Supplementary Note: Single substitutions in a nanobody modelled against a bacterial DUF6922 domain-containing protein

The target was a DUF6922 domain-containing protein from Bacteria, possibly one domain of a longer chain: MSAKLPLDLKRYFWDVDFKDLDLRTDAYFILKRIIDRGNTPALKWALSQYSADQIKELVLNSRDLSRKTANFWTKLFALDPKQVPCLVKPYSRIPFGVSPN
The binder was a nanobody (VHH) of 122 residues, and its starting sequence served as the first template: QVQLQESGGGLVQAGGSLRLSCAVSGSSVRFFILDWYRQAPGKQRELVASLIYEELTDYADSVKGRFTITRDNAKNTVYLQMNSLKPEDTAVYYCHAIHLLYTGPGPGGGYWGQGTQVTVSS

Predicted complex (target, then binder):
């Protein structure tokens, strides 16, 4: 019961068999997909299931997050953007985390 | 210690507008998922609006197109602009924040304001 993803998340997992997703063994895949593509209820669910340390590890190691998502979490964790794969390009980019809001 | 303080509630005629404010102290508003909830007498508290990632918003169907959640990082405040108010919007409105750095199973990092009354007269 608690290991099962809510059915309304199915829309974010088009490339796998949704019923086969396991909350523990597929944690990295589920978390990555939801923090990058999820709506507000999906994000709240993921944040209730996974720790901030898991998100930090994901940000530091993933090459498959949008720049917007990666930038947000990099700023929040006060990470060095040069250590975040999704924020590194073939050439150096302007510093991250500068948001008017 | 994080504290949330709502203001801006009151009595307004149907069709009118109000802007609720929620001042956040003890931490930057950018660290939170920011919500407005409401609770009418005899009813369960319900989510009205939510704001994540600075611009990702979600609204209850009953308020879509009439209510707007925003935030001002410089003032460390979240707002709920309520337009075209109806008597059915009468409730105590609560600011709610979930700390993005205290996620996962177990005790959450959620904080509640004390609420502000909104009364919409016919």
């Amino acid at each position: 019961m608690s290991a099962k993803l809510p059915l309304d998340l199915k829309r974010y997992f088009w490339d796998v068999d949704f019923k086969d997703l396991d909350l523990r063994t597929d944690a990295y895949f589920i978390l990555k997909r939801i923090i990058d593509r999820g709506n507000t209820p999906a994000l709240k669910w993921a944040l209730s299931q996974y720790s901030a340390d898991q998100i930090k590890e994901l940000v530091l190691n993933s090459r498959d997050l949008s720049r917007k998502t990666a930038n947000f979490w990099t700023k929040l964790f006060a990470l060095d953007p040069k250590q975040v794969p999704c924020l590194v390009k073939p050439y150096s980019r302007i510093p991250f985390g500068v948001s008017p809001n | 210690q994080v504290q949330l303080q709502e203001s801006g509630g009151g009595l307004v005629q149907a069709g009118g507008s109000l802007r609720l404010s929620c001042a956040v102290s003890g931490s930057s508003v950018r660290f939170f998922i920011l919500d407005w909830y409401r609770q009418a007498p005899g009813k369960q508290r319900e989510l009205v609006a939510s704001l994540i990632y600075e611009e990702l918003t979600d609204y209850a169907d009953s308020v879509k197109g009439r209510f707007t959640i925003t935030r001002d990082n410089a003032k460390n405040t979240v707002y709920l602009q309520m337009n075209s108010l109806k008597p059915e919007d009468t409730a105590v409105y609560y600011c709610h924040a979930i700390h993005l750095l205290y996620t996962g199973p177990g005790p959450g990092g959620g904080y509640w304001g004390q609420g502000t009354q909104v009364t919409v007269s016919s």

Residues were numbered sequentially along each chain, not by an antibody scheme. No binding experiment was performed; structures and effects alike were computed by a structure prediction model.

The modelled site was formed mostly by target helices. It combined a nonpolar surface (Leu43, Leu47, Phe72, Trp73, Leu76 and Phe77) with the basic residues Lys44 and Lys75 and a polar edge at Thr40 and Gln49. In the starting model, binder CDR1 placed Phe31 on Leu76 and paired Asp35 with Lys44. CDR2 lay over Thr40, Leu43 and the Phe72/Trp73 pair, while CDR3 set Leu100 and Leu101 on the nonpolar surface and hydrogen-bonded near target Tyr50.

1. The first variant carried D58Y, in CDR2. The way I see it, this substitution was a predicted non-event for binding, and the template was unchanged. Asp58 of the binder had rested against target Thr40; Tyr58 kept that contact and added Pro41. Elsewhere, the hydrogen bond from binder Ser50 to Lys44 was lost. The wider aromatic contact may have been offset by that loss.

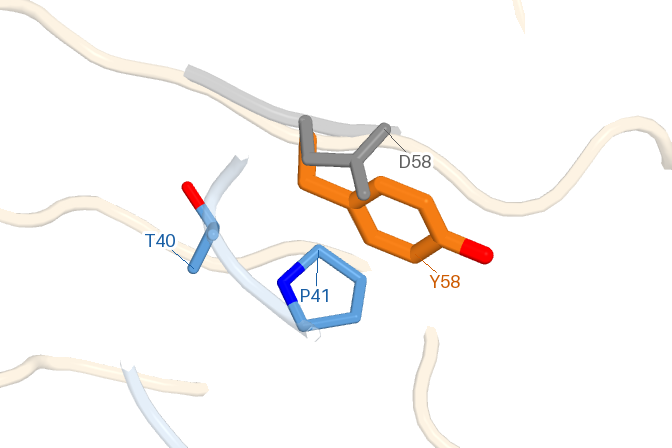
Close-up of D58Y, with the old side chain in gray, the new one in orange and target residues Thr40 and Pro41 in blue. In every panel, a dashed line is a polar contact in that particular model; only those that persist from model to model count as bonds in the text.

2. The next substitution was D35N, in CDR1. The interaction made by this variant was predicted to lose strength against the template, which was retained. Asp35 had formed a salt bridge with target Lys44, whereas Asn35 made only marginal contact with it. Binder Asp58 also left Thr40, and Thr103 and Gly104 lost their contacts with Leu47. Asparagine is close in size to aspartate but uncharged, so the missing charge probably mattered.

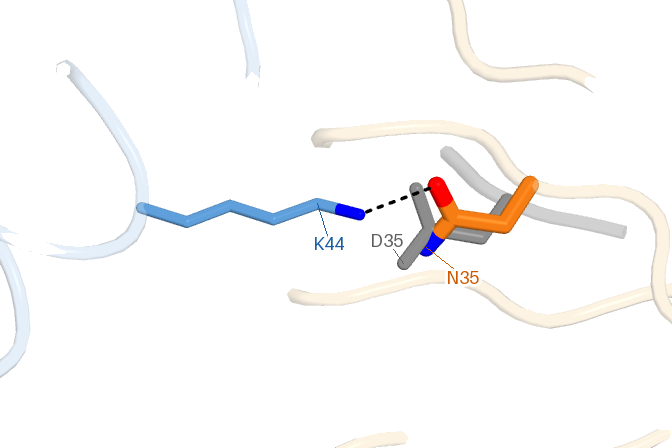
Close-up of D35N beside target residue Lys44.

3. L101F enlarged a CDR3 side chain. Our model suggests that this substitution strongly hindered recognition of the target, and the template stood. Leu101 had packed against target Leu76 and Phe77. The variant could not be placed with confidence, so it offered no reliable new contacts. Phenylalanine is also nonpolar, which makes its larger, flat ring the likelier problem.

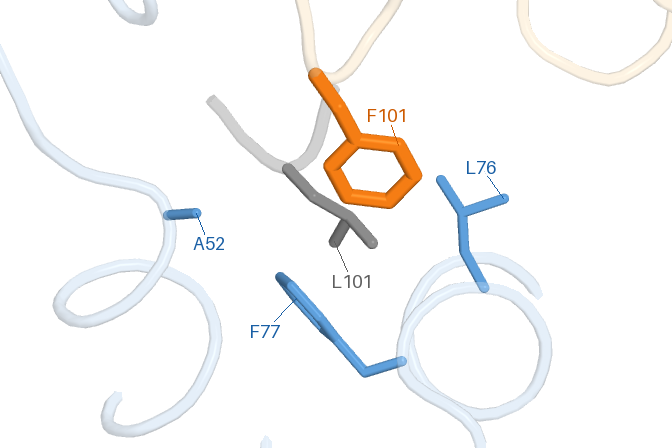
Close-up of L101F with target residues Ala52, Leu76 and Phe77.

4. D35Q returned to the CDR1 position facing Lys44. Binding to the target was examined for this variant, and the predicted result was a large loss relative to the template, which stayed in place. The salt bridge of Asp35 had no dependable replacement, because the model gave no trustworthy placement for the variant. Glutamine lacks the negative charge, as asparagine does, and is longer; the added length may explain the heavier penalty.

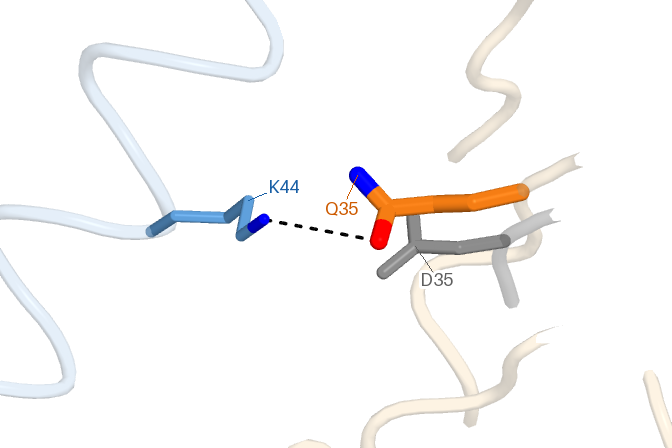
Close-up of D35Q with target residue Lys44.

5. R30G removed a long basic side chain from CDR1. Computationally, the binder carrying this substitution bound comparably to the template, which was kept. Arg30 had sat near target Lys75, a pairing of like charges. Gly30 came only marginally near Phe72. Relief from the repulsion might have been expected to help, but the prediction showed no clear benefit; perhaps the arginine was exposed enough for the repulsion to be weak.

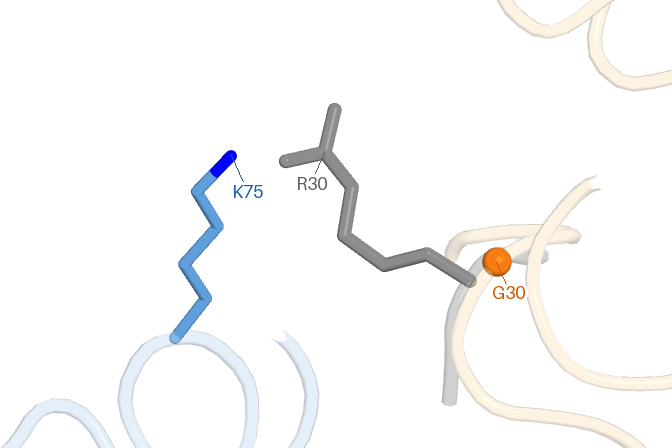
Close-up of R30G with target residue Lys75.

6. I52S exchanged a nonpolar CDR2 side chain for a small polar one. The way I see it, this was a predicted loss for binding, and the template was not replaced. Ile52 had packed on target Thr40 and Leu43, but Ser52 scarcely reached either. The binder shifted on the target: Ile33 gained Leu43 and Ile98 gained Lys44, while Asp58 lost Thr40, and Thr103 and Gly104 lost Leu47. Serine probably supplied too little nonpolar surface.

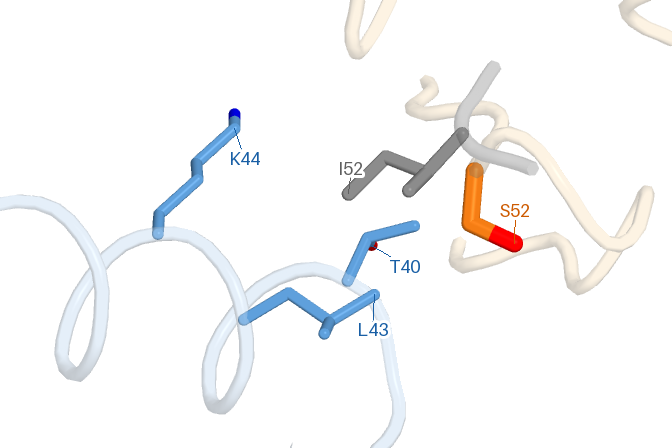
Close-up of I52S with target residues Thr40, Leu43 and Lys44.

7. I98D placed an acidic residue near the start of CDR3. The interaction made by this variant was predicted to lose much strength against the template, which was carried on. Ile98 had no steady contact with the target, and the model did not settle on a reliable arrangement for the variant. The contacts therefore do not explain the result, although a charge may have been poorly tolerated where a nonpolar side chain had been.

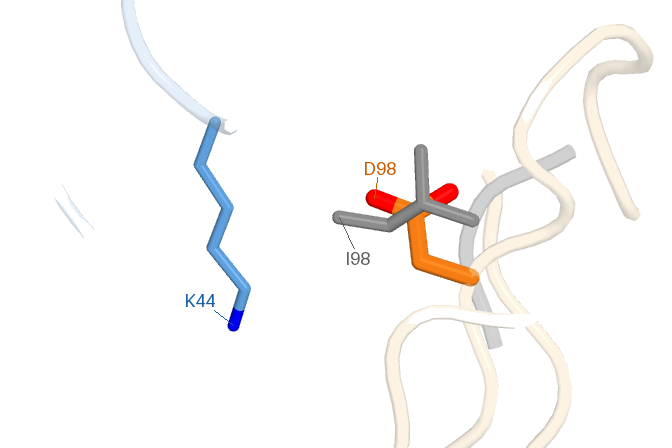
Close-up of I98D with target residue Lys44.

8. I98Y put an aromatic residue at the same CDR3 position. Our model suggests that this substitution did not affect recognition of the target, and the template remained. Tyr98 packed on target Lys44 and Leu47, where Ile98 had made no steady contact. Binder Ile33 gained Leu43, Tyr37 a hydrogen bond to Lys44, and Thr103 packing on Ser51. Against this, Ser50 lost its hydrogen bond to Lys44, Asp58 its contact with Thr40 and Pro105 its contact with Gln49. The gains and losses plausibly balanced.

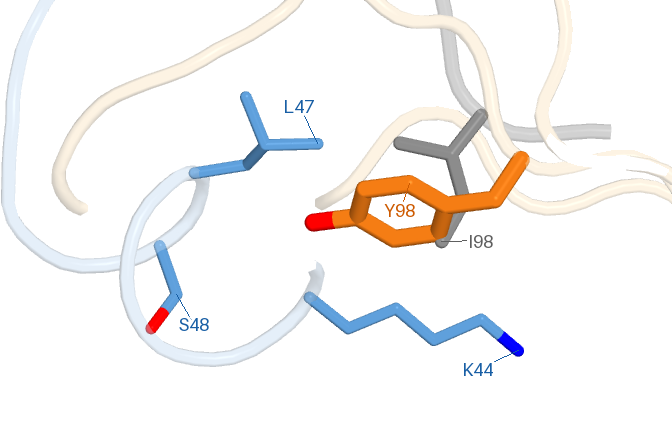
Close-up of I98Y with target residues Lys44, Leu47 and Ser48.

9. L101D introduced a negative charge in CDR3. Binding to the target was examined for this variant, and the predicted result was a large loss relative to the template, which was retained. Leu101 had covered target Leu76 and Phe77, and no confident placement emerged for Asp101. An acidic side chain is poorly matched to such nonpolar neighbors, which probably disfavored the original arrangement.

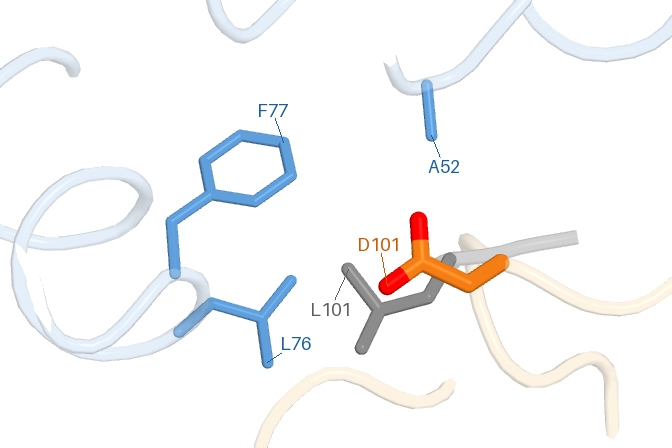
Close-up of L101D, laid onto the earlier design's pose, with target residues Ala52, Leu76 and Phe77.

10. Y53G stripped the side chain from a central CDR2 residue. Computationally, the binder carrying this substitution bound unfavorably compared with the template, which was kept. Tyr53 had packed on target Leu43, Phe72 and Trp73 and hydrogen-bonded to Trp73 and the backbone of Ile35; Gly53 only grazed Leu76. Phe31 and Leu101 lost Leu76, and Leu100 lost Phe72. New contacts from Ile52 to Lys44 and Leu56 to Phe72, plus a hydrogen bond from the Thr57 backbone to Thr40, apparently did not compensate for the missing aromatic side chain.

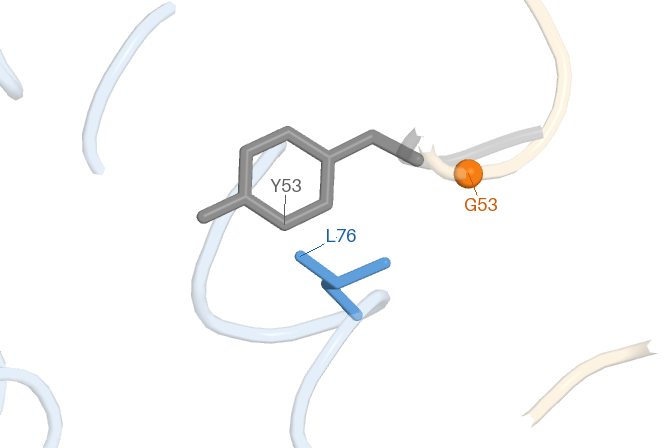
Close-up of Y53G, with the old binder laid onto the new pose, and target residue Leu76.

11. L100R replaced a nonpolar CDR3 residue with a basic one. The way I see it, this was a large predicted loss for binding, and the template stood. Leu100 had packed on target Phe72, Trp73 and Leu76. The variant's position could not be modelled reliably, leaving no new contacts to interpret. A long, charged side chain probably suited this nonpolar surface badly.

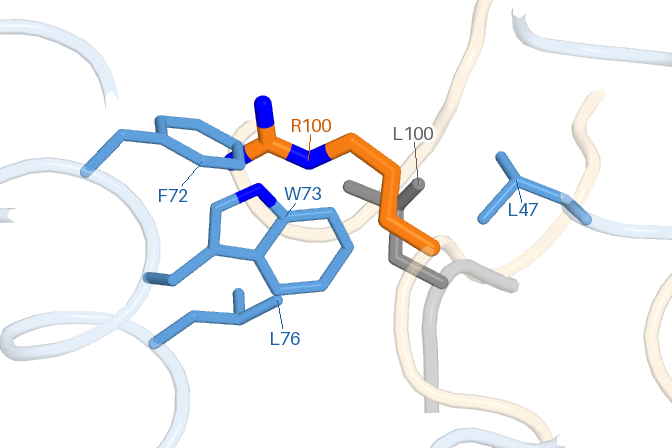
Close-up of L100R, laid onto the earlier design's pose, with target residues Leu47, Phe72, Trp73 and Leu76.

12. Y53W kept an aromatic residue in CDR2 but made it larger. The interaction made by this variant was predicted to lose much strength against the template, which was not replaced. Tyr53 had combined packing on Leu43, Phe72 and Trp73 with hydrogen bonds to Trp73 and the backbone of Ile35. The model reached no confident answer for where Trp53 would sit. Tryptophan is bulkier and lacks the tyrosine hydroxyl, and either difference could have contributed.

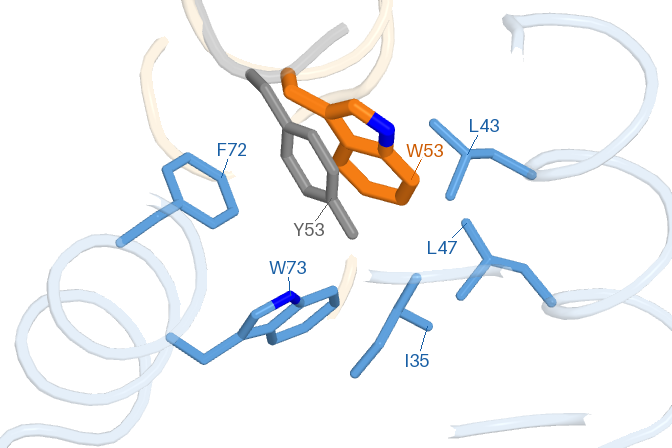
Close-up of Y53W, laid onto the earlier design's pose, with target residues Ile35, Leu43, Leu47, Phe72 and Trp73.

13. L100F placed an aromatic ring at the CDR3 position facing Phe72 and Trp73. Our model suggests that this substitution did not affect recognition of the target, and the template was unchanged. Phe100 kept the contacts of Leu100 with Phe72, Trp73 and Leu76 and added Leu43 and Leu47. Ile33 also gained Leu43, and Ile98 gained Lys44. Ser50 lost its hydrogen bond to Lys44, Asp58 its packing on Thr40 and Thr103 its packing on Leu47. These losses may have cancelled the added nonpolar contact.

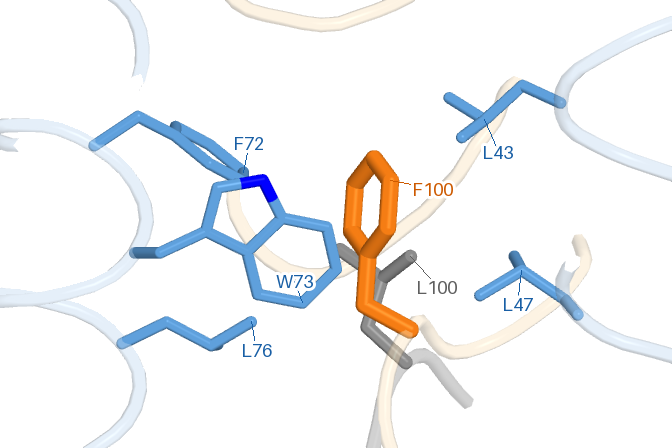
Close-up of L100F with target residues Leu43, Leu47, Phe72, Trp73 and Leu76.

14. P105K exchanged a CDR3 proline for a long basic residue. Binding to the target was examined for this variant, and the predicted result was parity with the template, which was retained. Pro105 had packed on target Gln49, whereas Lys105 made no steady contact. The lost contact was probably a minor one at the polar edge of the site.

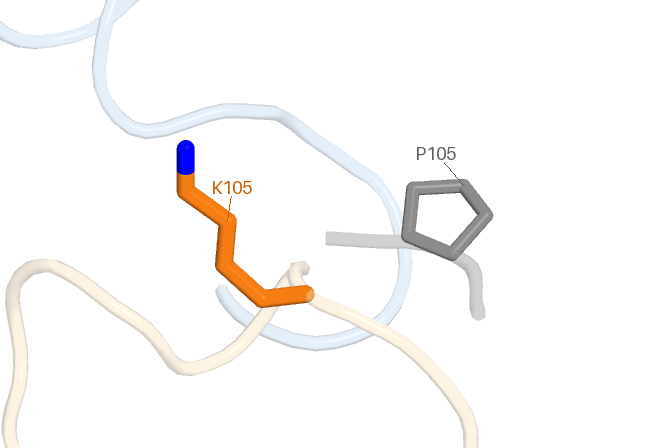
Close-up of P105K, with the old binder laid onto the new pose and no target residue close enough to be drawn.

15. L56S replaced a nonpolar CDR2 residue with a small polar one. Computationally, the binder carrying this substitution bound favorably compared with the template, and it became the new template. Leu56 had packed on target Asn39; Ser56 made no steady contact. Elsewhere, Ile33 gained Leu43, Asp58 a hydrogen bond to Thr40, and Ile98 packing on Lys44. Leucine was perhaps a poor partner for polar Asn39, so that little was lost with it.

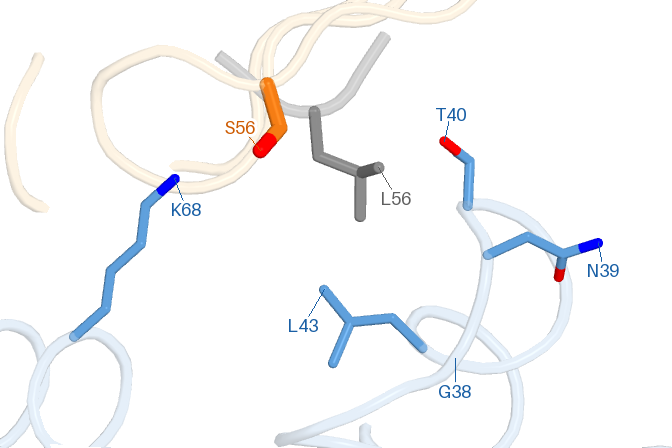
Close-up of L56S with target residues Gly38, Asn39, Thr40, Leu43 and Lys68.

16. T103P, in CDR3, was made on the template carrying L56S. The way I see it, this was a predicted loss for binding, and that template was kept. Thr103 had packed on target Leu47 and Ser51, and its side chain had hydrogen-bonded to the backbone of Tyr50 and Ala52. Pro103 retained only the packing on Leu47. Proline has no side-chain hydroxyl, which probably accounts for the lost hydrogen bonds.

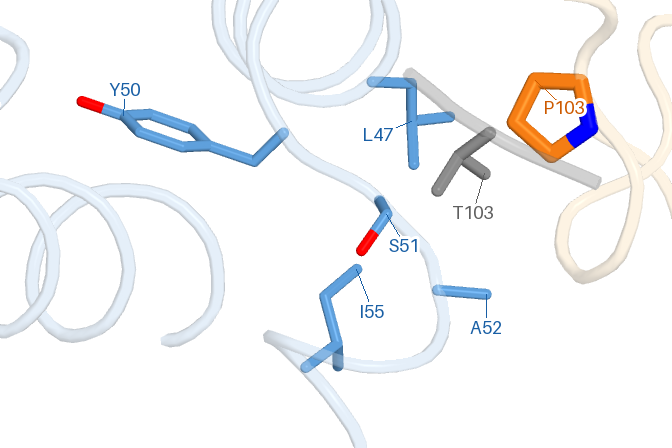
Close-up of T103P with target residues Leu47, Tyr50, Ser51, Ala52 and Ile55.

17. P107N, also in CDR3, was again made on the template carrying L56S. The interaction made by this variant was predicted to gain strength over the template, which it replaced. Neither Pro107 nor Asn107 made steady contact with the target, so the contacts do not explain the gain. Proline restricts the backbone more than asparagine does, and an effect on the loop itself is possible but was not shown.

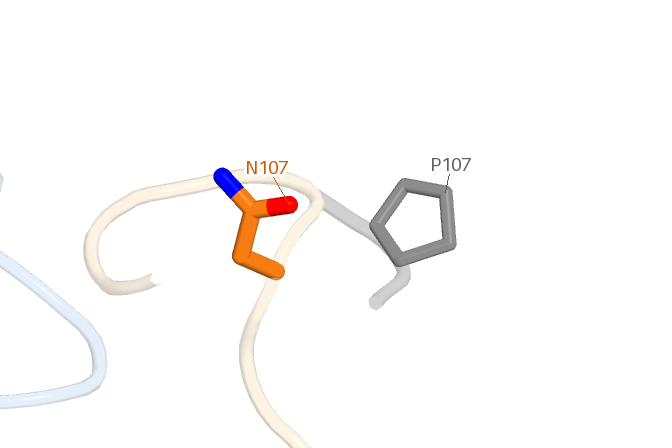
Close-up of P107N, with no target residue close enough to be drawn.

The best design overall combined L56S and P107N, and was predicted to be far better than the starting binder: QVQLQESGGGLVQAGGSLRLSCAVSGSSVRFFILDWYRQAPGKQRELVASLIYEESTDYADSVKGRFTITRDNAKNTVYLQMNSLKPEDTAVYYCHAIHLLYTGPGNGGGYWGQGTQVTVSS

Its interface was modelled with moderate confidence. Asp35 retained the salt bridge with target Lys44, which also received hydrogen bonds from binder Tyr37 and Ser50. Glu54 formed a salt bridge with Lys75. Leu100 and Leu101 covered the nonpolar surface, and Thr103 and Gly104 held their hydrogen bonds around target Tyr50.

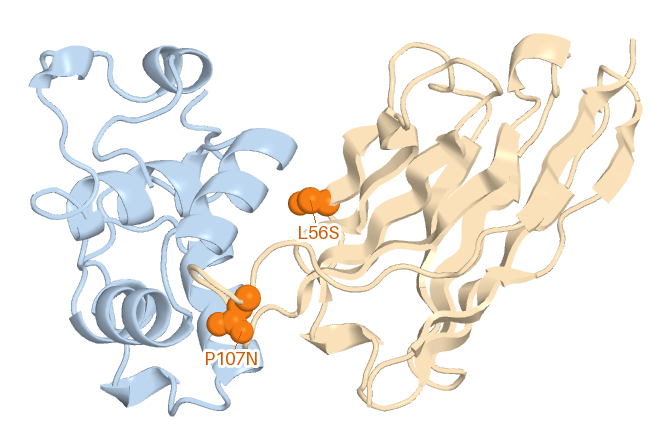
The whole final complex, with the target in pale blue, the binder in pale orange and the side chains that differ from the start as orange spheres.

Taken together, the predictions favor a binder that matches a nonpolar helical surface while answering its lysines with acid. At position 35, they favor aspartate opposite Lys44; both uncharged replacements were disfavored. At position 101, leucine was preferred over a larger ring or an acid against Leu76 and Phe77. Position 100 appears to need a nonpolar side chain: leucine and phenylalanine ranked alike, but arginine did not suit it. Tyrosine was favored at position 53, where both glycine and tryptophan fared worse, and isoleucine was favored over serine at position 52. Threonine at position 103 is best kept for its hydrogen bonds to the target backbone.

Other positions were more forgiving. The substitutions tried at 30, 58 and 105 changed little, and position 98 accepted tyrosine but not aspartate. Serine was preferred to leucine at position 56, beside polar Asn39. Asparagine was preferred to proline at position 107, though it was tried only alongside L56S and its benefit remains unexplained. The predictions advise against placing charge on the nonpolar surface, enlarging side chains that already fit closely, or giving up the acid that faces Lys44.